Side-chain replacements in a nanobody against a YjgF-like protein

The starting design is a 117-residue nanobody modelled against a YjgF-like protein from leotiomyceta, where it sits mostly on loops near the two ends of the target chain.

Starting nanobody: QLQLVESGGGLVQAGGSMRLSCAASGFIDKYVMGWHRQAPGKQRELVAKIWQKMTKYDDSVKGRFTISRDNTKNTVYLQMNSLKVEDTAVYYCAAEDVKDWFGEDYWGQGTQVTVSS

Target: MSKATRIPIRTQKAPLPPPFLSQGIVVGDMVFCSGQVGVNPATGKMVEGSIQERTKQILKNLGAVLEAGGSSLQDAVKMNIFLADMNDFAAVNEVYSSFFADPKPARTCVAVKTLPMGTDVEIECAGVVSSVPTRGSRL

Predicted starting complex, target first:
Amino acid sequence: MSKATRIPIRTQKAPLPPPFLSQGIVVGDMVFCSGQVGVNPATGKMVEGSIQERTKQILKNLGAVLEAGGSSLQDAVKMNIFLADMNDFAAVNEVYSSFFADPKPARTCVAVKTLPMGTDVEIECAGVVSSVPTRGSRL
Amino acid sequence: QLQLVESGGGLVQAGGSMRLSCAASGFIDKYVMGWHRQAPGKQRELVAKIWQKMTKYDDSVKGRFTISRDNTKNTVYLQMNSLKVEDTAVYYCAAEDVKDWFGEDYWGQGTQVTVSS
């Protein structure tokens, strides 16, 4: 059995990664995504307002990374949610639940002391490759 | 710069089989590998693509053609069964980078497949 190649994902539909990480890695039939915070890739800025709006942006960002690897949010197998305050659990779930049909991905949600950029929510995930990815306007 | 060289083309009787090979000059793991074809007077069209273990086929070849890859040999294959005269074309191997805004596509020079009645 040959050693699996780790393939970095880079898409403009998610925030540009800093130089010390990849947006995601494809290996075998899995895509592993870096944690996302509520940064809008078009503006490069944190989405203002409610944690719900930041959660929506995070899930869009993760969806873009997954799709670039041949996966999708619907192919997610594990979601890890990190909150600055567990009192936000219901607000995050309100948005989160609208993004997933059955079967729901496995999930962990925990509170942490601080998050990057001082934000209130970060999510990372992994999904299975289920399709051949299509670049946007390449044709 | 990735170079792709197709082989295995030639003349085959309708109903017959043929296997095309595409040898790459480097690792192919990070590319969506594919086969395209161009019949005389027609536009180049997709035949098949492979990414990891996922495949996609044009409806005209589904069930008759199989794309596969051997990453240890940096080689992609197209097994063509139940060949028809309308499968006559130049077949090109292609490698598409998954990066959506600065990836490059690479193409082979093509191999002729001629299906006689």

Numbering is sequential along each chain, with no antibody scheme applied. The binder's CDR1 meets target T5 and I7, CDR2 covers a largely hydrophobic patch around target V26 and V132, and CDR3 reaches target R10, T11, Q12, L16 and R135. All structures and binding changes here are computed, and none was measured in a laboratory. Each mutant is built on, and compared with, the best design so far, called the incumbent.

Could W51L give the binder a tighter hold? In CDR2, W51 rests against target I7, V26, V132 and P133 and hydrogen-bonds to the backbone of G69.

Prediction: No, a far looser hold is expected, and the starting design stays. The mutant cannot be placed reliably on the target. Leucine probably fills too little of the patch, and its side chain cannot donate a hydrogen bond.

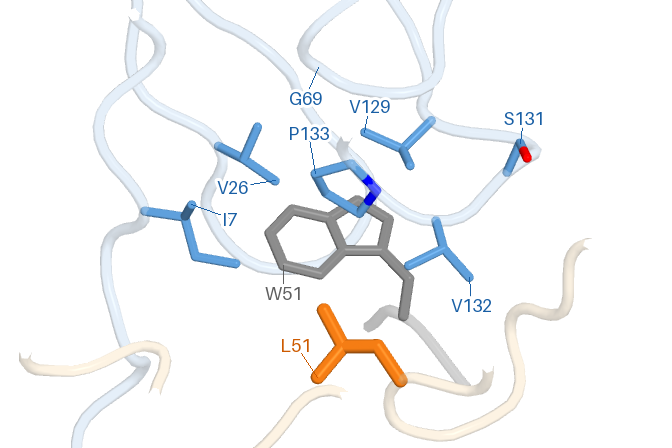
W51L, with the old side chain in gray, the new one in orange and target residues, including I7, V26, G69 and P133, in blue. Dashes in these pictures mark polar contacts in a single prediction; the discussion ignores those that don't recur across predictions.

Would dropping D105A from the panel mean missing a better binder? In CDR3, D105 forms a salt bridge with target R135.

Prediction: No, drop it; predicted binding declines steeply. Alanine only grazes R135, binder K53 loses its salt bridge to target D29, and binder F102 comes off target R10. The charge pair may help steady the wider interface.

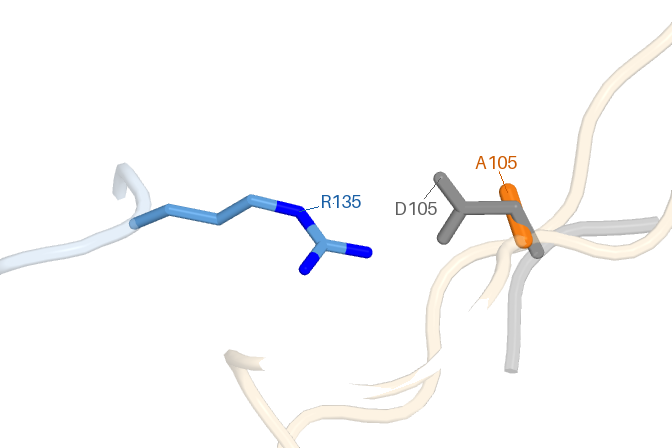
D105A beside target R135.

Assume W51M+G103Y were introduced, replacing the tryptophan on the hydrophobic patch and a CDR3 glycine that just brushes target R135. Is binding predicted to drop?

Prediction: Yes, it is predicted to drop sharply, so the incumbent stands. No dependable bound arrangement emerges. Losing the tryptophan is a plausible cause, given W51L, but the tyrosine's share cannot be separated.

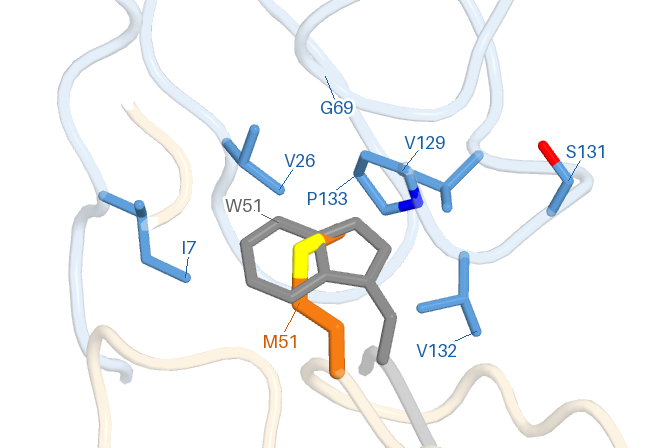
W51M among target I7, V26, G69, V132 and P133.

Should W101V go into the affinity-maturation round? This CDR3 tryptophan lies against target R10, Q12 and L16.

Prediction: Yes; it seems to boost computed binding, and the mutant becomes the incumbent. Valine keeps only the contact with Q12, so the contacts do not explain the gain. A compact side chain may let the loop settle more easily.

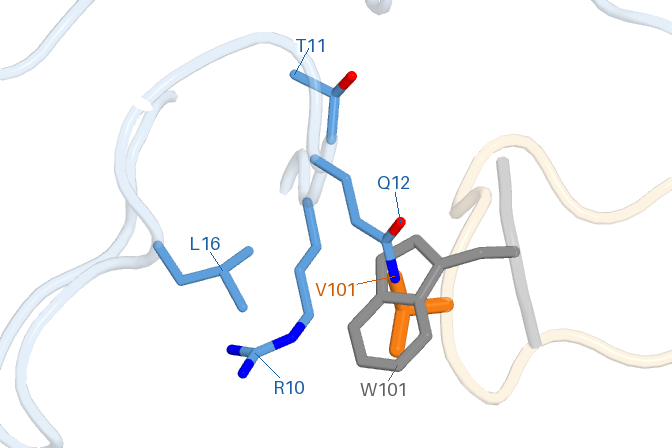
W101V with target R10, T11, Q12 and L16.

Could E96L+D97Q weaken the interaction? In CDR3, E96 hardly reaches target R135, while D97 hydrogen-bonds to it through the binder's backbone.

Prediction: Yes, the pair is expected to weaken it and is not kept. L96 meets target L139 and Q97 retains the backbone bond, but binder K56 leaves target V132. Removing two negative charges beside the target's arginine-bearing tail may outweigh the new hydrophobic contact.

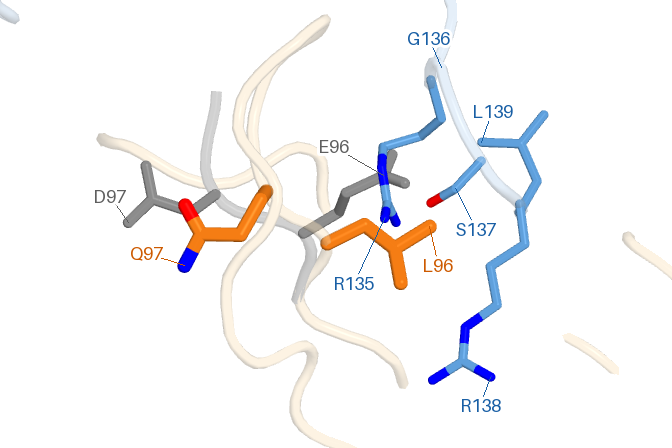
E96L+D97Q along target residues R135 to L139.

Could E96R tighten the hold? The glutamate it replaces makes only glancing contact with target R135.

Prediction: No, the modelled hold is much looser, and E96 stays. The complex is too uncertain for its contacts to be read. A positive charge here would plausibly repel target R135 and R138.

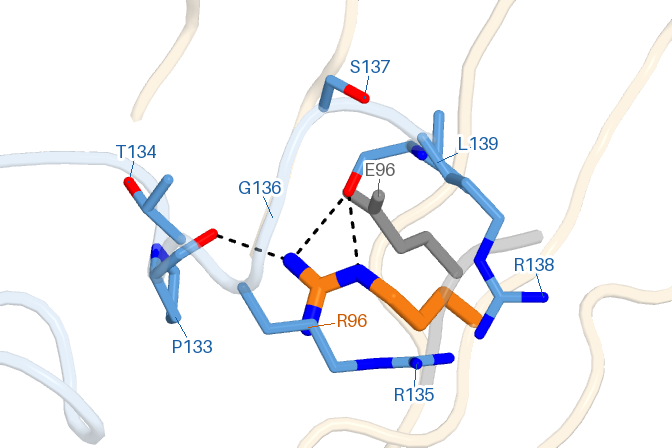
E96R near target residues P133 to L139.

Would leaving F102D off the panel mean missing a better binder? In the incumbent, this CDR3 phenylalanine only skims target R10.

Prediction: Yes, keep it; it is predicted to bind better and joins W101V in the incumbent. D102 forms a salt bridge with R10, and binder V101 now lies against that arginine and shares a backbone-to-backbone hydrogen bond with it. Exchanging an underused ring for a complementary charge probably draws the loop in.

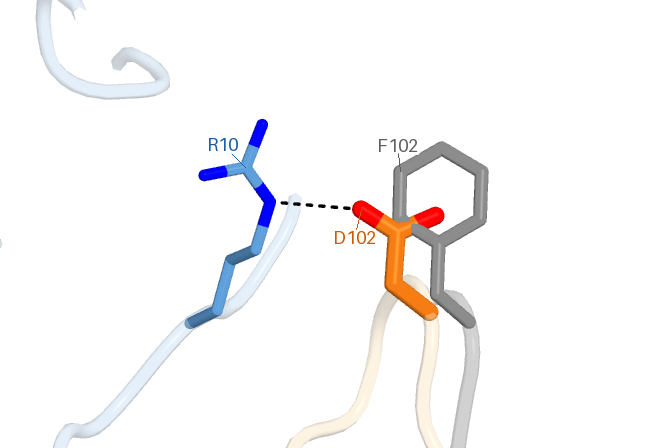
F102D beside target R10.

Suppose D97Y were introduced, where the binder's backbone now hydrogen-bonds to target R135 and R138. Is binding predicted to fall?

Prediction: Yes, a large fall is predicted, and D97 stays. The bond to R135 survives, but the one to R138 goes, as do those from binder Q52 and V101 to the backbones of target G28 and R10, respectively. A bulky, neutral ring may shift how the nanobody sits.

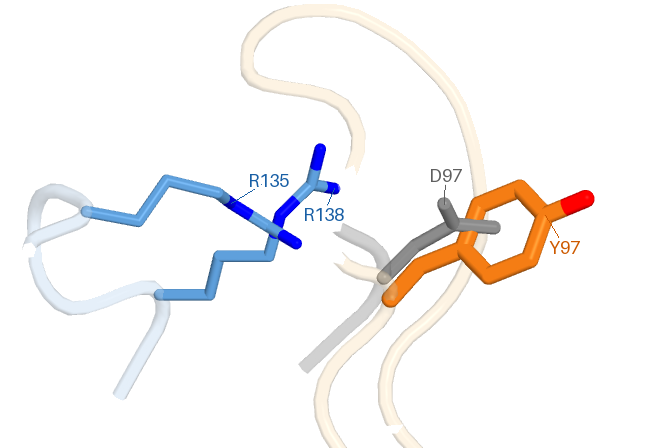
D97Y with target R135 and R138.

Does D105Y belong in the affinity-maturation round? Binder D105 currently forms salt bridges with target R135 and R138 and nestles against R138 and L139.

Prediction: No; it seems to undermine computed binding and is set aside. Tyrosine still leans on R138 but forms neither salt bridge, which is the likely cost. Binder D100 gains a hydrogen bond to the backbone of target Q12, while binder Q52, V101 and G103 each lose one to the target.

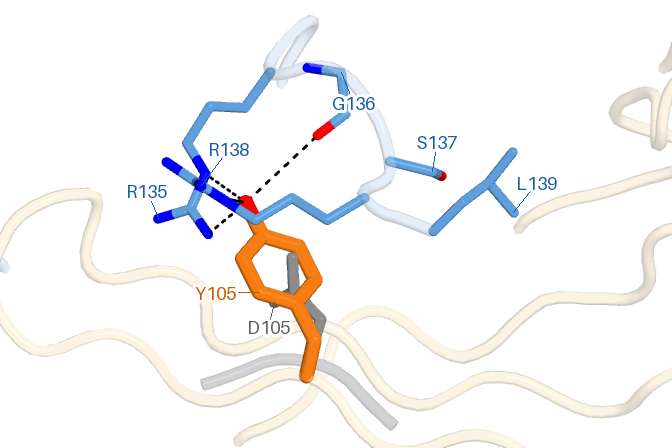
D105Y along target residues R135 to L139.

Could V98I+D100E weaken the interaction? In CDR3, V98 is at the edge of contact with target I7, P8, A68, P133 and R135, while D100 touches target T11 and pairs backbone to backbone with R10.

Prediction: Unlikely; the pair is expected to strengthen it, and both replacements enter the incumbent. I98 packs against target I7. E100 keeps the aspartate's contacts, adds a hydrogen bond to T11 and reaches R135. Each side chain grows by one carbon without changing character, which may close small gaps, though neither can be credited alone.

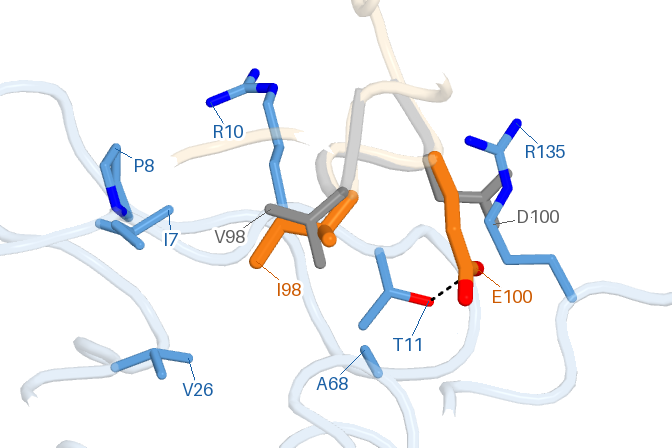
V98I+D100E with target residues including I7, R10, T11 and R135.

Could T55V+D97E give a tighter hold? T55 in CDR2 scarcely meets target V132, and the backbone of binder D97 hydrogen-bonds to target R135.

Prediction: No, a looser hold is predicted, so neither is carried forward. Both positions keep their contacts, but binder D102 loses its salt bridge to target R10. The longer glutamate might displace CDR3, although the valine could also be responsible.

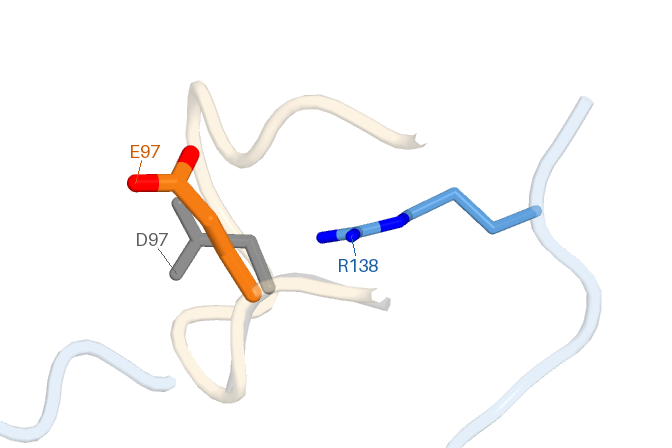
D97E beside target R138.

Would we miss a better binder by dropping E100I? Binder E100 hydrogen-bonds to target T11, contacts T11 and R135, and shares a backbone bond with R10.

Prediction: No, drop it; modelled binding declines. Isoleucine preserves the backbone bond and the packing against T11 but gives up the T11 hydrogen bond and the R135 contact. Binder W107, in the framework, also parts from target L139. This site appears to prefer a polar, acidic tip.

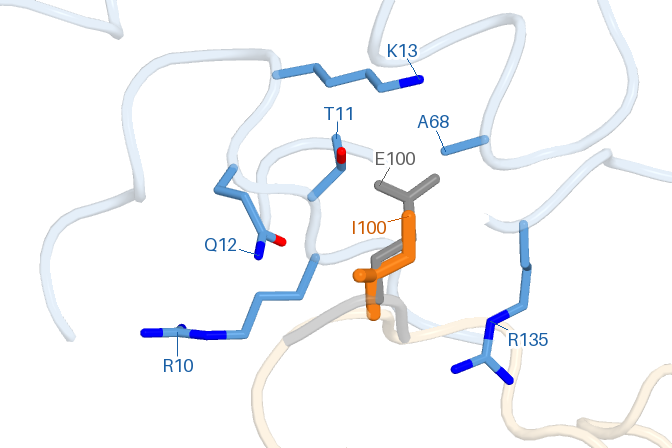
E100I with target residues including R10, T11, Q12 and R135.

Assume K30V+D105T were introduced, where K30 in CDR1 rests on target I7 and binder D105 forms a salt bridge with target R138. Is binding predicted to drop?

Prediction: Yes, the predicted drop is large, and the incumbent remains. V30 touches target T5 and I7, and T105 hydrogen-bonds to target R135. However, the salt bridges to R138 and R10 vanish, along with hydrogen bonds from binder Q52 and V101. Lost charge at position 105 would fit the alanine and tyrosine results, though K30V may contribute.

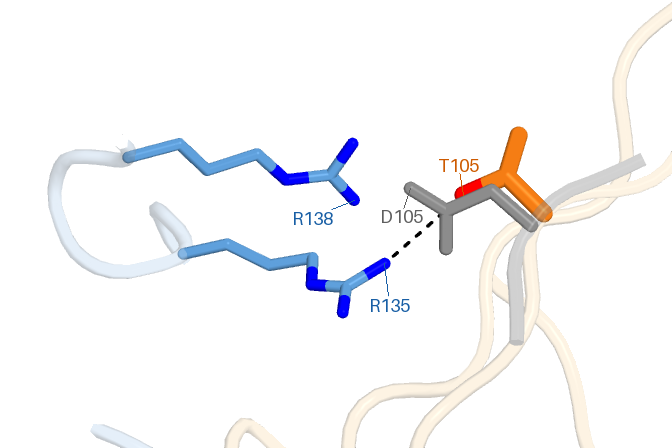
D105T with target R135 and R138.

Should W51Y go forward to affinity maturation? Binder W51 sits among target I7, V26, G69, V132 and P133 and hydrogen-bonds to the G69 backbone.

Prediction: No; it seems to undermine computed binding severely, so the tryptophan stays. Tyrosine retains I7, V26 and P133 but loses G69 and V132. Binder V32 picks up target V132, while binder Q52 lets go of target V26, G28 and V129. An aromatic ring alone seems insufficient without the indole's breadth and well-placed NH.

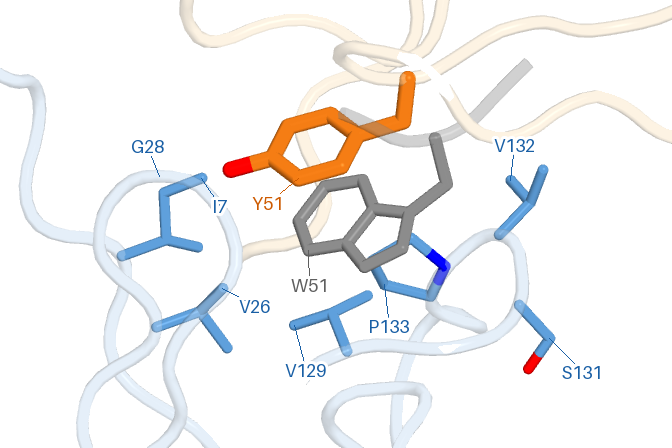
W51Y among target I7, V26, G28, V129, V132 and P133.

Could D97Y weaken the interaction now that the incumbent carries V98I+D100E? Here the backbone of D97 hydrogen-bonds only to target R135.

Prediction: Yes, it is expected to weaken it greatly, and the incumbent is unchanged. The backbone bond persists and binder I98 even gains contact with target P133, so the contacts do not account for the decline. Added bulk or lost charge near the target's arginines may be the cause.

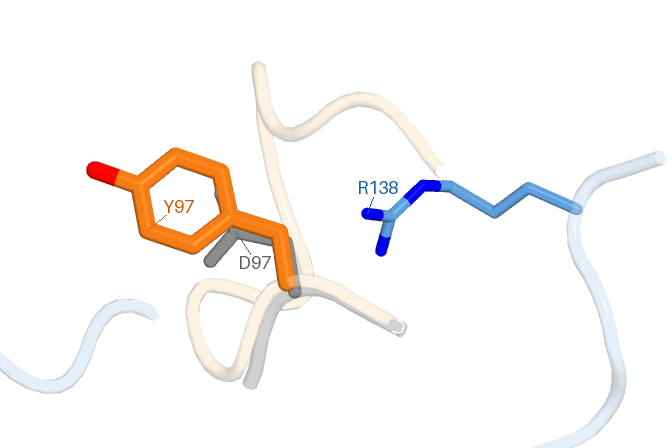
D97Y beside target R138.

The best design overall carries V98I+D100E+W101V+F102D. It is predicted to bind far better than the starting design, and its interface is modelled with confidence.

Final nanobody: QLQLVESGGGLVQAGGSMRLSCAASGFIDKYVMGWHRQAPGKQRELVAKIWQKMTKYDDSVKGRFTISRDNTKNTVYLQMNSLKVEDTAVYYCAAEDIKEVDGEDYWGQGTQVTVSS

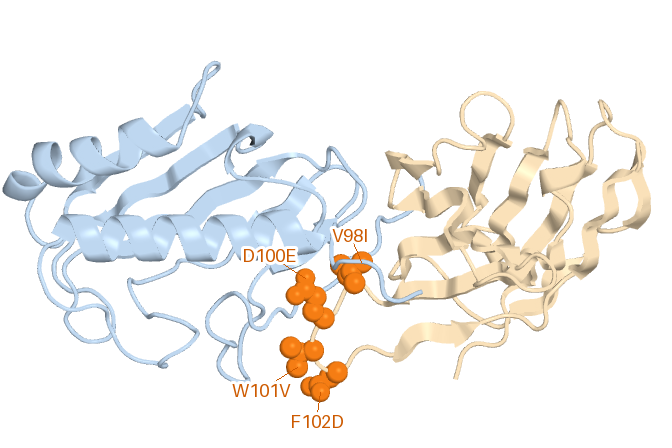
The final complex, with the target in pale blue, the binder in pale orange and the side chains of V98I+D100E+W101V+F102D as orange spheres.

What does this target want from a binder? The predictions favor tryptophan at binder position 51, spanning target I7, V26, V132 and P133 while bonding to the G69 backbone. They also favor an acidic CDR3, with D102 facing target R10 and D105 facing R135 or R138. Valine is preferred to tryptophan at binder position 101, and I98 and E100, tested as a pair, extend the contacts with target I7, T11 and R135.

The predictions argue against smaller side chains at binder position 51, a positive charge at 96, isoleucine at 100 and neutral residues at 105. They also favor leaving D97 alone: although it bonds through its backbone, every mutant that replaces it fares worse.